# Side-chain edits in a minibinder against a DUF4365 domain-containing protein

The starting design, an 84-residue minibinder, rested mainly through its third helix on a DUF4365 domain-containing protein from Alphaproteobacteria. All structures and binding outcomes here came from computation rather than measurement.

Target sequence: MPDSLLSTNDREEDLSRAYVQAIAAMAGYQTAEFKPDRDGTDIQIRAGGSMRPSLDIQLKATINLGESKDGKFSYALKRRNYDLLREPTLVPNILVLLALPSDRVEWLTVAPEQLVIRRCAYWASLKGLPESANKETVTMYLDDEKRFDVESLKALMEQARSGAVG

Starting design: GFSKKERKYLKKIIKLLEKLYKSEEENGESEESAKYRKEILRLLKKIVQEQDESEDFFSVAFVARYVERGRYKEALEYAKKKFQ

A model of the two together, with the target as the first chain:
């Protein structure tokens, strides 16, 4: 009987959470996890300074992101998540998608000098996009240059400070 | 912590959440439930804008997230547990 309690999908989600938590920690920002939702998990990140802005991160992970085309990845998002992400919210909401290798053994590497989570996460804002007529999934696009890293998080937080995330 | 004004708003929010949940359970989405939802979010925004401590900020923001996702029973239960 295996001793692992988490499914492969649970591990994908938990690794995306760990990735975002590491980035937030390096930025020096505080975080809180919104109670687990069966369809997704939010991490809220709060900065200090003026206005004390916050961001709500919708976490996703995939082994099937594929290659960027014309500078963009395509990703099939559940219609409900699209509807939630396109609407204005009290705390600005963005999607962060962790791209994982298809082989689980490649997801995490530990060596004396490093801890490596493969590969990286990308972020997107859907705020203000039009309603979709699609019933089950909506294809969305992520800019292959918008990696979720410390520099990007700090820039997003400055946008939140001024009221203009996107 | 919350100020006297903020605690007054939180009590009002809990009462409005009770009305919202009951209205949605009995009638589904309606003009009445939409008015409760809008007022709840308005009051939550006022508290969040003034909140210095992150733990208190997050707890209030999470009530808003439950409401924004249409999870009204969970919003009410969470708010009661955190603020009563």
């Amino acid at each position: 009987m295996p001793d692992s309690l988490l499914s492969t999908n649970d591990r994908e989600e938990d690794l995306s959470r760990a990735y975002v938590q590491a980035i937030a920690a390096m930025a020096g920002y505080q975080t809180a996890e919104f109670k687990p939702d069966r369809d997704g998990t939010d991490i809220q990140i709060r900065a200090g300074g003026s206005m004390r802005p916050s961001l709500d991160i919708q976490l996703k992970a995939t082994i099937n992101l594929g290659e960027s085309k014309d500078g963009k990845f395509s990703y099939a998002l559940k219609r409900r998540n699209y509807d939630l992400l396109r609407e204005p919210t009290l705390v600005p909401n963005i999607l962060v998608l962790l791209a994982l290798p298809s082989d689980r053994v490649e997801w995490l590497t530990v060596a004396p000098e490093q801890l490596v989570i493969r590969r990286c996460a990308y972020w997107a804002s859907l705020k203000g996009l039009p309603e979709s007529a699609n019933k089950e999934t909506v294809t969305m696009y992520l800019d292959d240059e918008k990696r979720f890293d410390v520099e990007s998080l700090k820039a997003l937080m400055e946008q939140a400070r001024s009221g203009a995330v996107g | 912590g919350f100020s006297k004004k903020e605690r007054k708003y939180l009590k009002k929010i809990i009462k409005l959440l009770e009305k919202l949940y009951k209205s949605e359970e009995e009638n589904g989405e309606s003009e009445e439930s939409a008015k409760y939802r809008k007022e709840i979010l308005r009051l939550l925004k006022k508290i969040v804008q003034e909140q210095d401590e992150s733990e208190d900020f997050f707890s209030v923001a999470f009530v808003a997230r439950y409401v924004e996702r249409g999870r009204y029973k969970e919003a009410l239960e969470y708010a009661k547990k955190k603020f009563q």

The binder's Phe57, Phe58, Phe62 and Tyr66 lay across target strands bearing Gln30 to Phe34, Gln44, Arg46 and Ser54. Its Val48, Ala64 and Glu68 met a target loop around Leu90. Binder residues Gln51, Asp52 and Ser54 hydrogen-bonded to the target's Arg46, while Arg65, Arg69 and Arg71 formed salt bridges with target aspartates.

Each design was made from, and compared with, the best one so far, called the template. The starting design was the first template.

## 1. S54N and F62H

With S54N and F62H in place, predicted binding was much weaker than for the template. The binder's Asn54 kept the serine's hydrogen bonds to target Gln30 and Arg46 and added packing against Gln30. Binder Phe62 had covered the target's Ala32, Glu33, Phe34 and Gln44, whereas histidine reached only Phe34. The shrunken contact was a plausible cause, although this design could not separate the edits. Neither was kept.

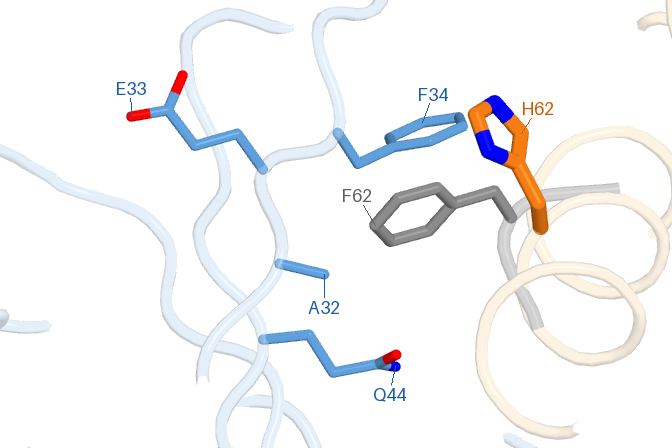
F62H beside target Ala32, Glu33, Phe34 and Gln44, with the old side chain gray, the new one orange and target residues blue. Here and below, any dashes link polar atoms that lie close in one sampled model; only those that persist from model to model count as bonds in the text.

## 2. F62H

For F62H alone, the model indicated severely impaired binding. Histidine again touched only the target's Phe34, and binder Ala64 lost its contact with target Leu90. This edit therefore sufficed for a large loss, probably because the smaller, more polar ring covered the strand surface less well. Phe62 stayed.

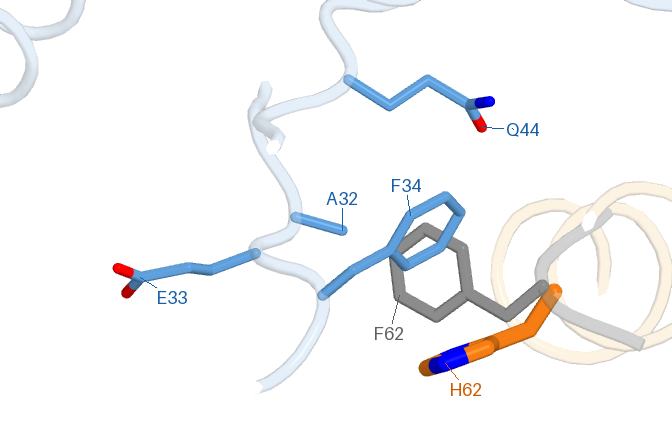
F62H with target Ala32, Glu33, Phe34 and Gln44.

## 3. E68S

For the E68S variant, expected binding deteriorated sharply. The binder's Glu68 had rested against target Thr89 and hydrogen-bonded to the backbone of Leu90. The variant could not be placed reliably on the target, so its contacts were unknown, but serine was probably too short to reach that loop. The edit was dropped.

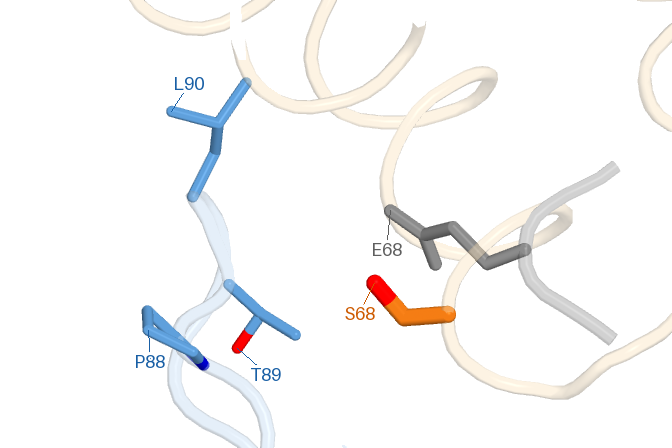
E68S with target Pro88, Thr89 and Leu90.

## 4. F57Y and Y66K

Modelled binding under F57Y and Y66K was greatly impaired. In the template, binder Phe57 lay against the target's Arg46 and Ser54, and binder Tyr66 against its Phe34. No dependable complex emerged. Either the added hydroxyl at 57 or the loss of the ring at 66 could have been responsible, and both edits were discarded.

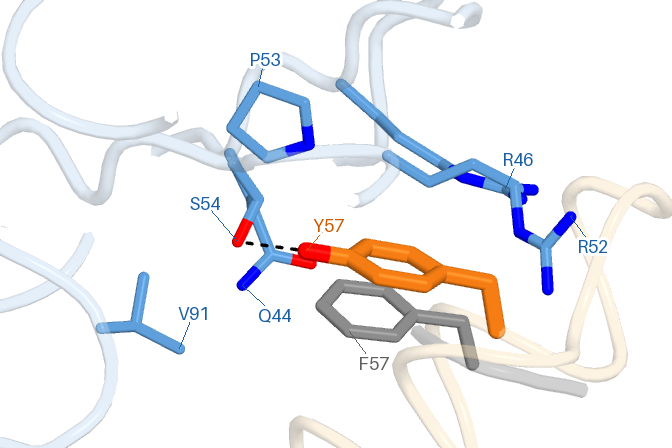
F57Y with target Gln44, Arg46, Arg52, Pro53, Ser54 and Val91.

## 5. E53R and R71Q

For E53R with R71Q, the computed verdict was favorable. Binder position 53 only grazed target Arg46 with either side chain. At binder position 71, arginine's packing and salt bridge with target Asp37 gave way to a hydrogen bond from glutamine to the backbone of Pro36.

Elsewhere, binder Lys45 gained contact with target Leu90, and binder Arg69 packed against target Pro36 while coming near the like-charged Arg80. The binder's Arg65 and Arg69 both lost their salt bridges to target Asp42. A closer fit at the Pro36 loop may have outweighed the lost charge pairs, though neither edit could be credited alone. This design became the template.

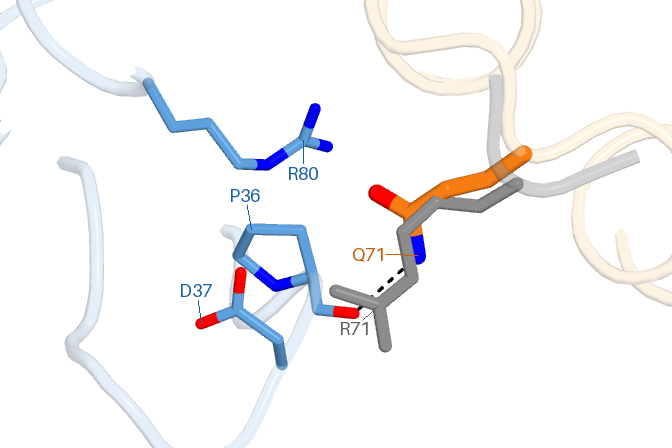
R71Q with target Pro36, Asp37 and Arg80.

## 6. F57I

With F57I in place, predicted binding fell far below the template's, and the binder's placement became uncertain. Branched isoleucine is hydrophobic but lacks the flat face that Phe57 had presented to the target's Arg46 and Ser54. Shape therefore appeared to matter here, and phenylalanine was retained.

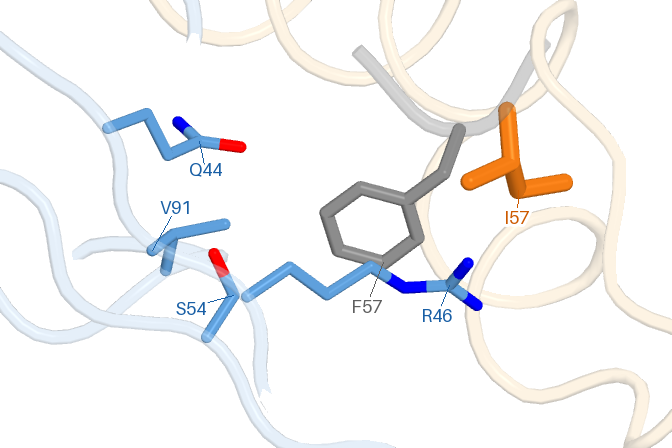
F57I, laid onto the template's pose, with target Gln44, Arg46, Ser54 and Val91.

## 7. F58L

The model's result for F58L was heavily impaired binding. Binder Phe58 had spanned target Thr31, Ala32, Gln44 and Arg46. The variant gave no trustworthy structure of the complex, but leucine presumably covered less of this patch than the broad aromatic ring had. The template stood.

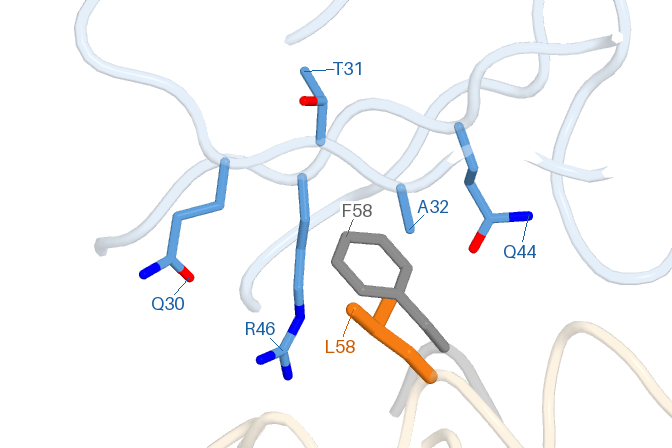
F58L, laid onto the template's pose, with target Gln30, Thr31, Ala32, Gln44 and Arg46.

## 8. D52W and Q71V

For the variant carrying D52W and Q71V, expected binding deteriorated greatly. Binder Asp52 had made a backbone hydrogen bond to target Arg46 and a salt bridge with Arg52, while binder Gln71 had bonded to the target's Pro36 backbone. Neither new side chain could supply the charge pair or the Pro36 bond. With the pose unresolved, the loss could not be assigned to either edit, and neither was adopted.

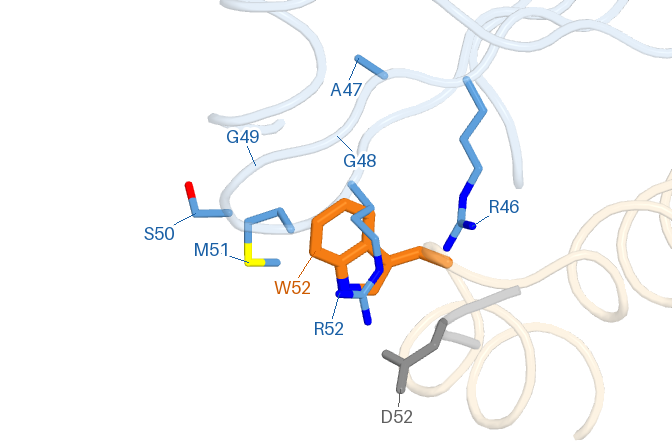
D52W, laid onto the template's pose, with the target stretch from Arg46 to Arg52.

## 9. L41V

Computed binding under L41V was severely impaired, with no reliable placement. Leu41, in the binder's second helix, had only brushed target Leu90, so the contacts did not explain the result. Valine favors helices less than leucine and may have disturbed the binder's own fold. Leu41 was kept.

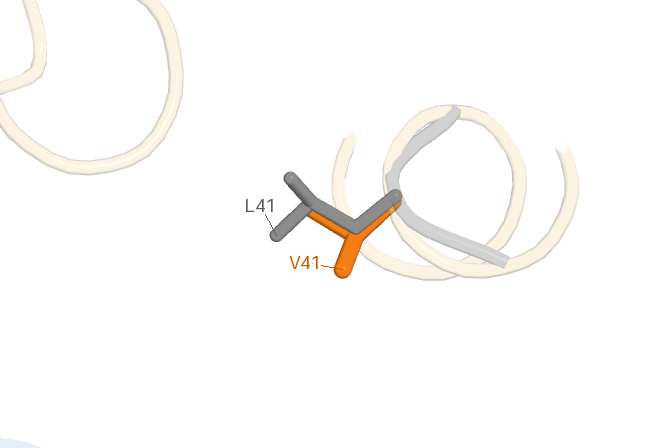
L41V, laid onto the template's pose, with no target residue close enough to be drawn.

## 10. E68R

For E68R, the predicted verdict was strongly unfavorable, and the complex was poorly defined. Arginine offered length but could not accept a hydrogen bond as the binder's Glu68 probably did from the target's Leu90 backbone. Together with E68S, this suggested a need for both reach and an acceptor. The edit was set aside.

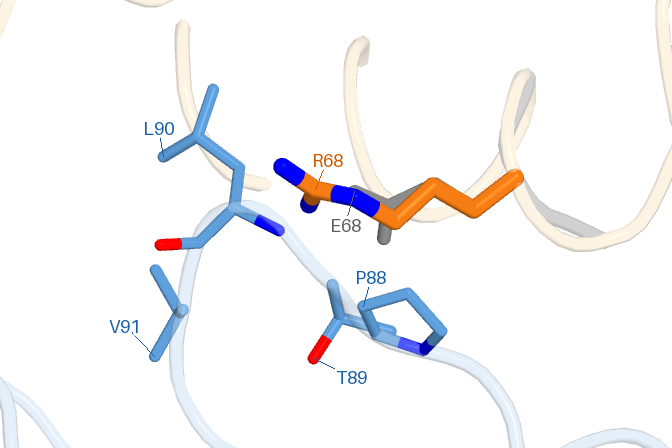
E68R, laid onto the template's pose, with target Pro88, Thr89, Leu90 and Val91.

## 11. K45L and F57W

With K45L and F57W in place, modelled binding was far weaker than for the template. Binder Lys45 had leaned on target Leu90, and binder Phe57 on target Arg46 and Ser54. Tryptophan may have been too bulky there, but the paired edits and an uncertain pose left the cause open. Both were dropped.

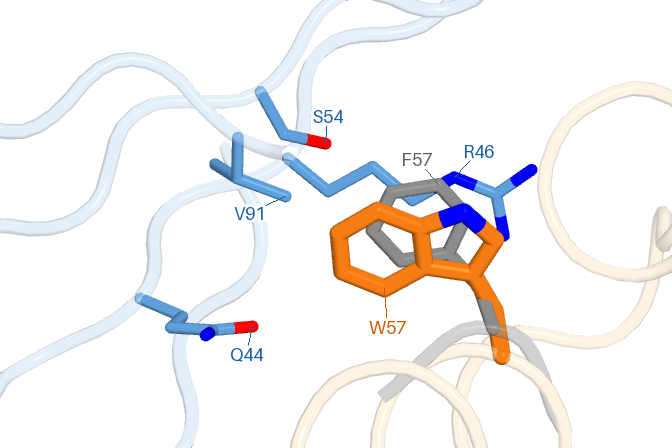
F57W with target Gln44, Arg46, Ser54 and Val91.

## 12. A64K

For A64K, the model reported greatly impaired binding and settled on no convincing arrangement. The methyl group of binder Ala64 had sat against target Leu90. A long, charged lysine probably could not fit so close to that hydrophobic side chain. Alanine remained.

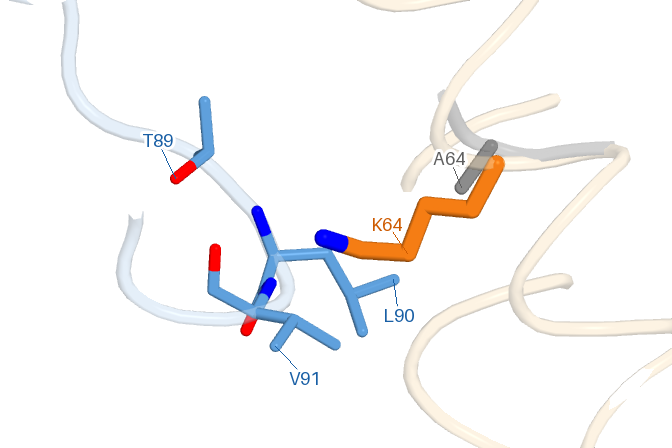
A64K, laid onto the template's pose, with target Thr89, Leu90 and Val91.

## 13. F58K

For the F58K variant, predicted binding deteriorated steeply, leaving no usable pose. Lysine removed the binder's ring from target Thr31, Ala32, Gln44 and Arg46, and may have brought a positive charge near that arginine. Since uncharged leucine had also fared badly, the missing ring was the simpler explanation. The template was unchanged.

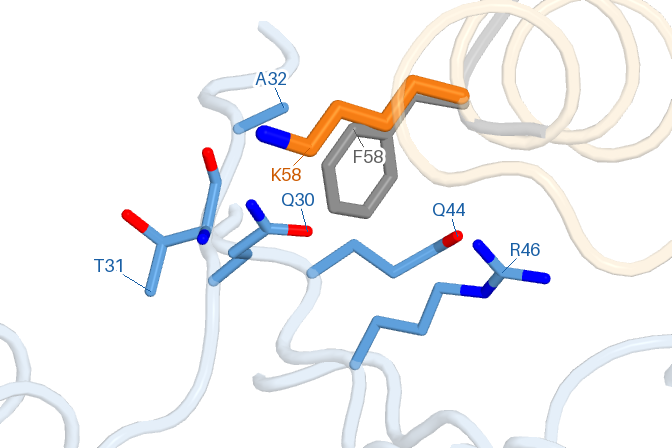
F58K, laid onto the template's pose, with target Gln30, Thr31, Ala32, Gln44 and Arg46.

## 14. F57E and R69K

Expected binding under F57E and R69K was heavily impaired. Glutamate removed the binder ring that had faced target Arg46 and Ser54. Binder Arg69 had packed on target Phe34, Pro36 and Leu84 and paired with Asp37, and lysine preserved its charge but not its flat guanidinium group. The new contacts could not be established, nor the edits' effects separated. Neither was carried forward.

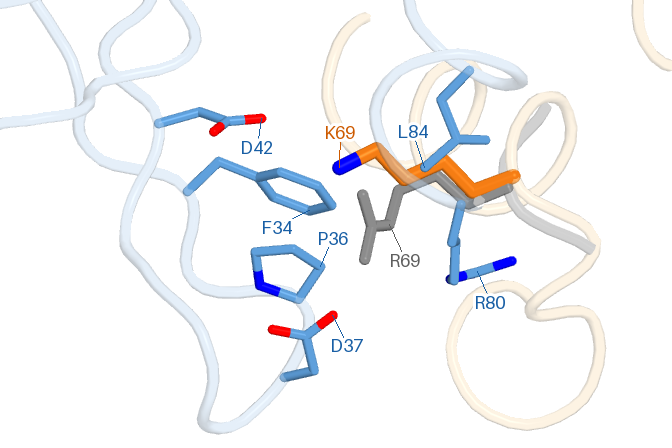
R69K, laid onto the template's pose, with target Phe34, Pro36, Asp37, Asp42, Arg80 and Leu84.

## 15. Q71R

For Q71R, the computed verdict was unfavorable. Restoring the binder's original arginine removed the hydrogen bond to the target's Pro36 backbone, and the side chain merely skimmed Pro36, Asp37 and Asp39. Binder Arg65 and Arg69 regained salt bridges with target Asp42, but Arg69 lost its hold on Pro36 and Asp37. Because Arg53 remained in the binder, this comparison supported a benefit from Gln71 itself, which was retained.

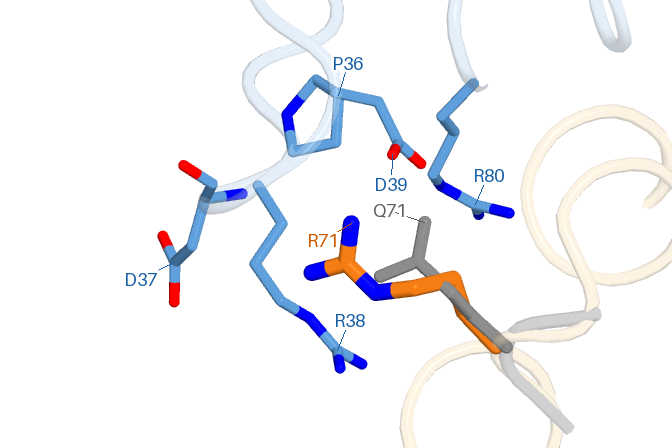
Q71R with target Pro36, Asp37, Arg38 and Asp39.

## 16. A61S

With A61S in place, predicted binding was stronger than for the template. Binder Ala61 had made only marginal contact with target Gln44 and Val91. Serine hydrogen-bonded to Gln44, and binder Arg65 gained packing against target Asp56. The hydroxyl apparently supplied a polar partner while adding little bulk. This design became the template.

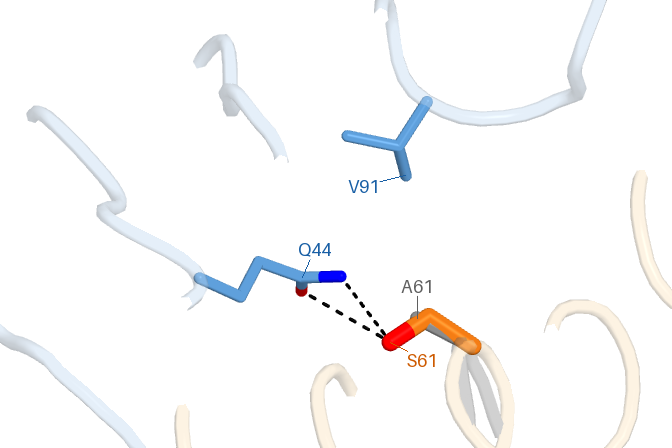
A61S with target Gln44 and Val91.

## 17. D52E and Y66W

The model's result for D52E with Y66W was severely impaired binding. Binder Glu52 kept the backbone hydrogen bond to target Arg46 and touched Arg52, but lost aspartate's salt bridge and backbone hydrogen bond with Arg52. Binder Trp66 rested on target Phe34, as tyrosine had. The longer acid may have been poorly positioned, although a cost from the larger ring could not be excluded. Both edits were discarded.

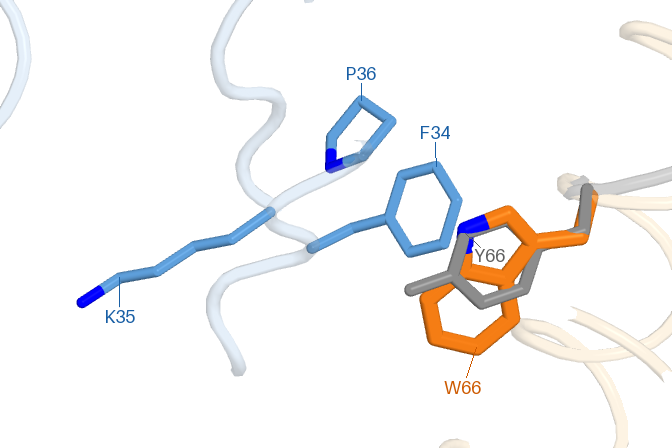
Y66W with target Phe34, Lys35 and Pro36.

## The best design

Design 16, carrying E53R, A61S and R71Q, was the best overall. Its interface was modelled with confidence, and its predicted binding was far better than that of the starting design.

Final sequence: GFSKKERKYLKKIIKLLEKLYKSEEENGESEESAKYRKEILRLLKKIVQEQDRSEDFFSVSFVARYVERGQYKEALEYAKKKFQ

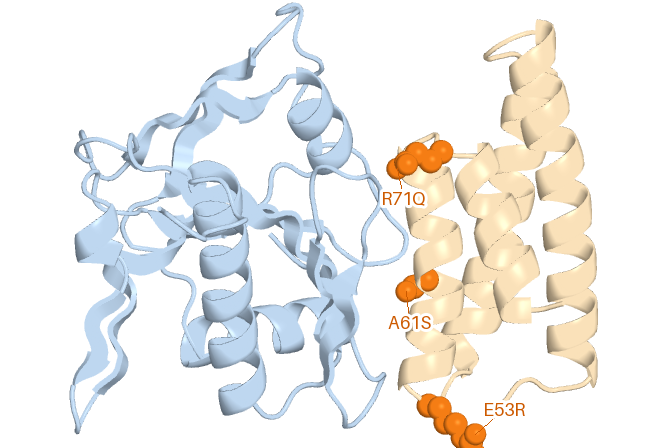
The whole final complex, with the target pale blue, the binder pale orange and side chains that differ from the start as orange spheres.

## What the predictions favored

The predictions favored a helix presenting phenylalanines at binder positions 57, 58 and 62 to the target's strands around Ala32, Phe34, Gln44 and Arg46. Every single edit tried at these positions, whether to an aliphatic, polar or charged side chain, carried a large predicted cost. At the target's Leu90 loop, they favored a small Ala64 and a long hydrogen-bond acceptor, Glu68, supported by Leu41 in the binder's second helix.

Neutral hydrogen bonds accompanied both predicted gains, from binder Ser61 to target Gln44 and from binder Gln71 to the target's Pro36 backbone. The binder's Asp52, Arg65 and Arg69 paired with the target's Arg52, Asp56 and Asp37, respectively, and binder Tyr66 covered target Phe34, but none of these was edited alone. The value of binder Arg53 also remained unresolved.

The changes to avoid in the binder, on these predictions, were replacing the three phenylalanines, putting a bulky charged residue at 64, shortening or reversing the charge of Glu68, trimming Leu41 to valine and returning to arginine at 71.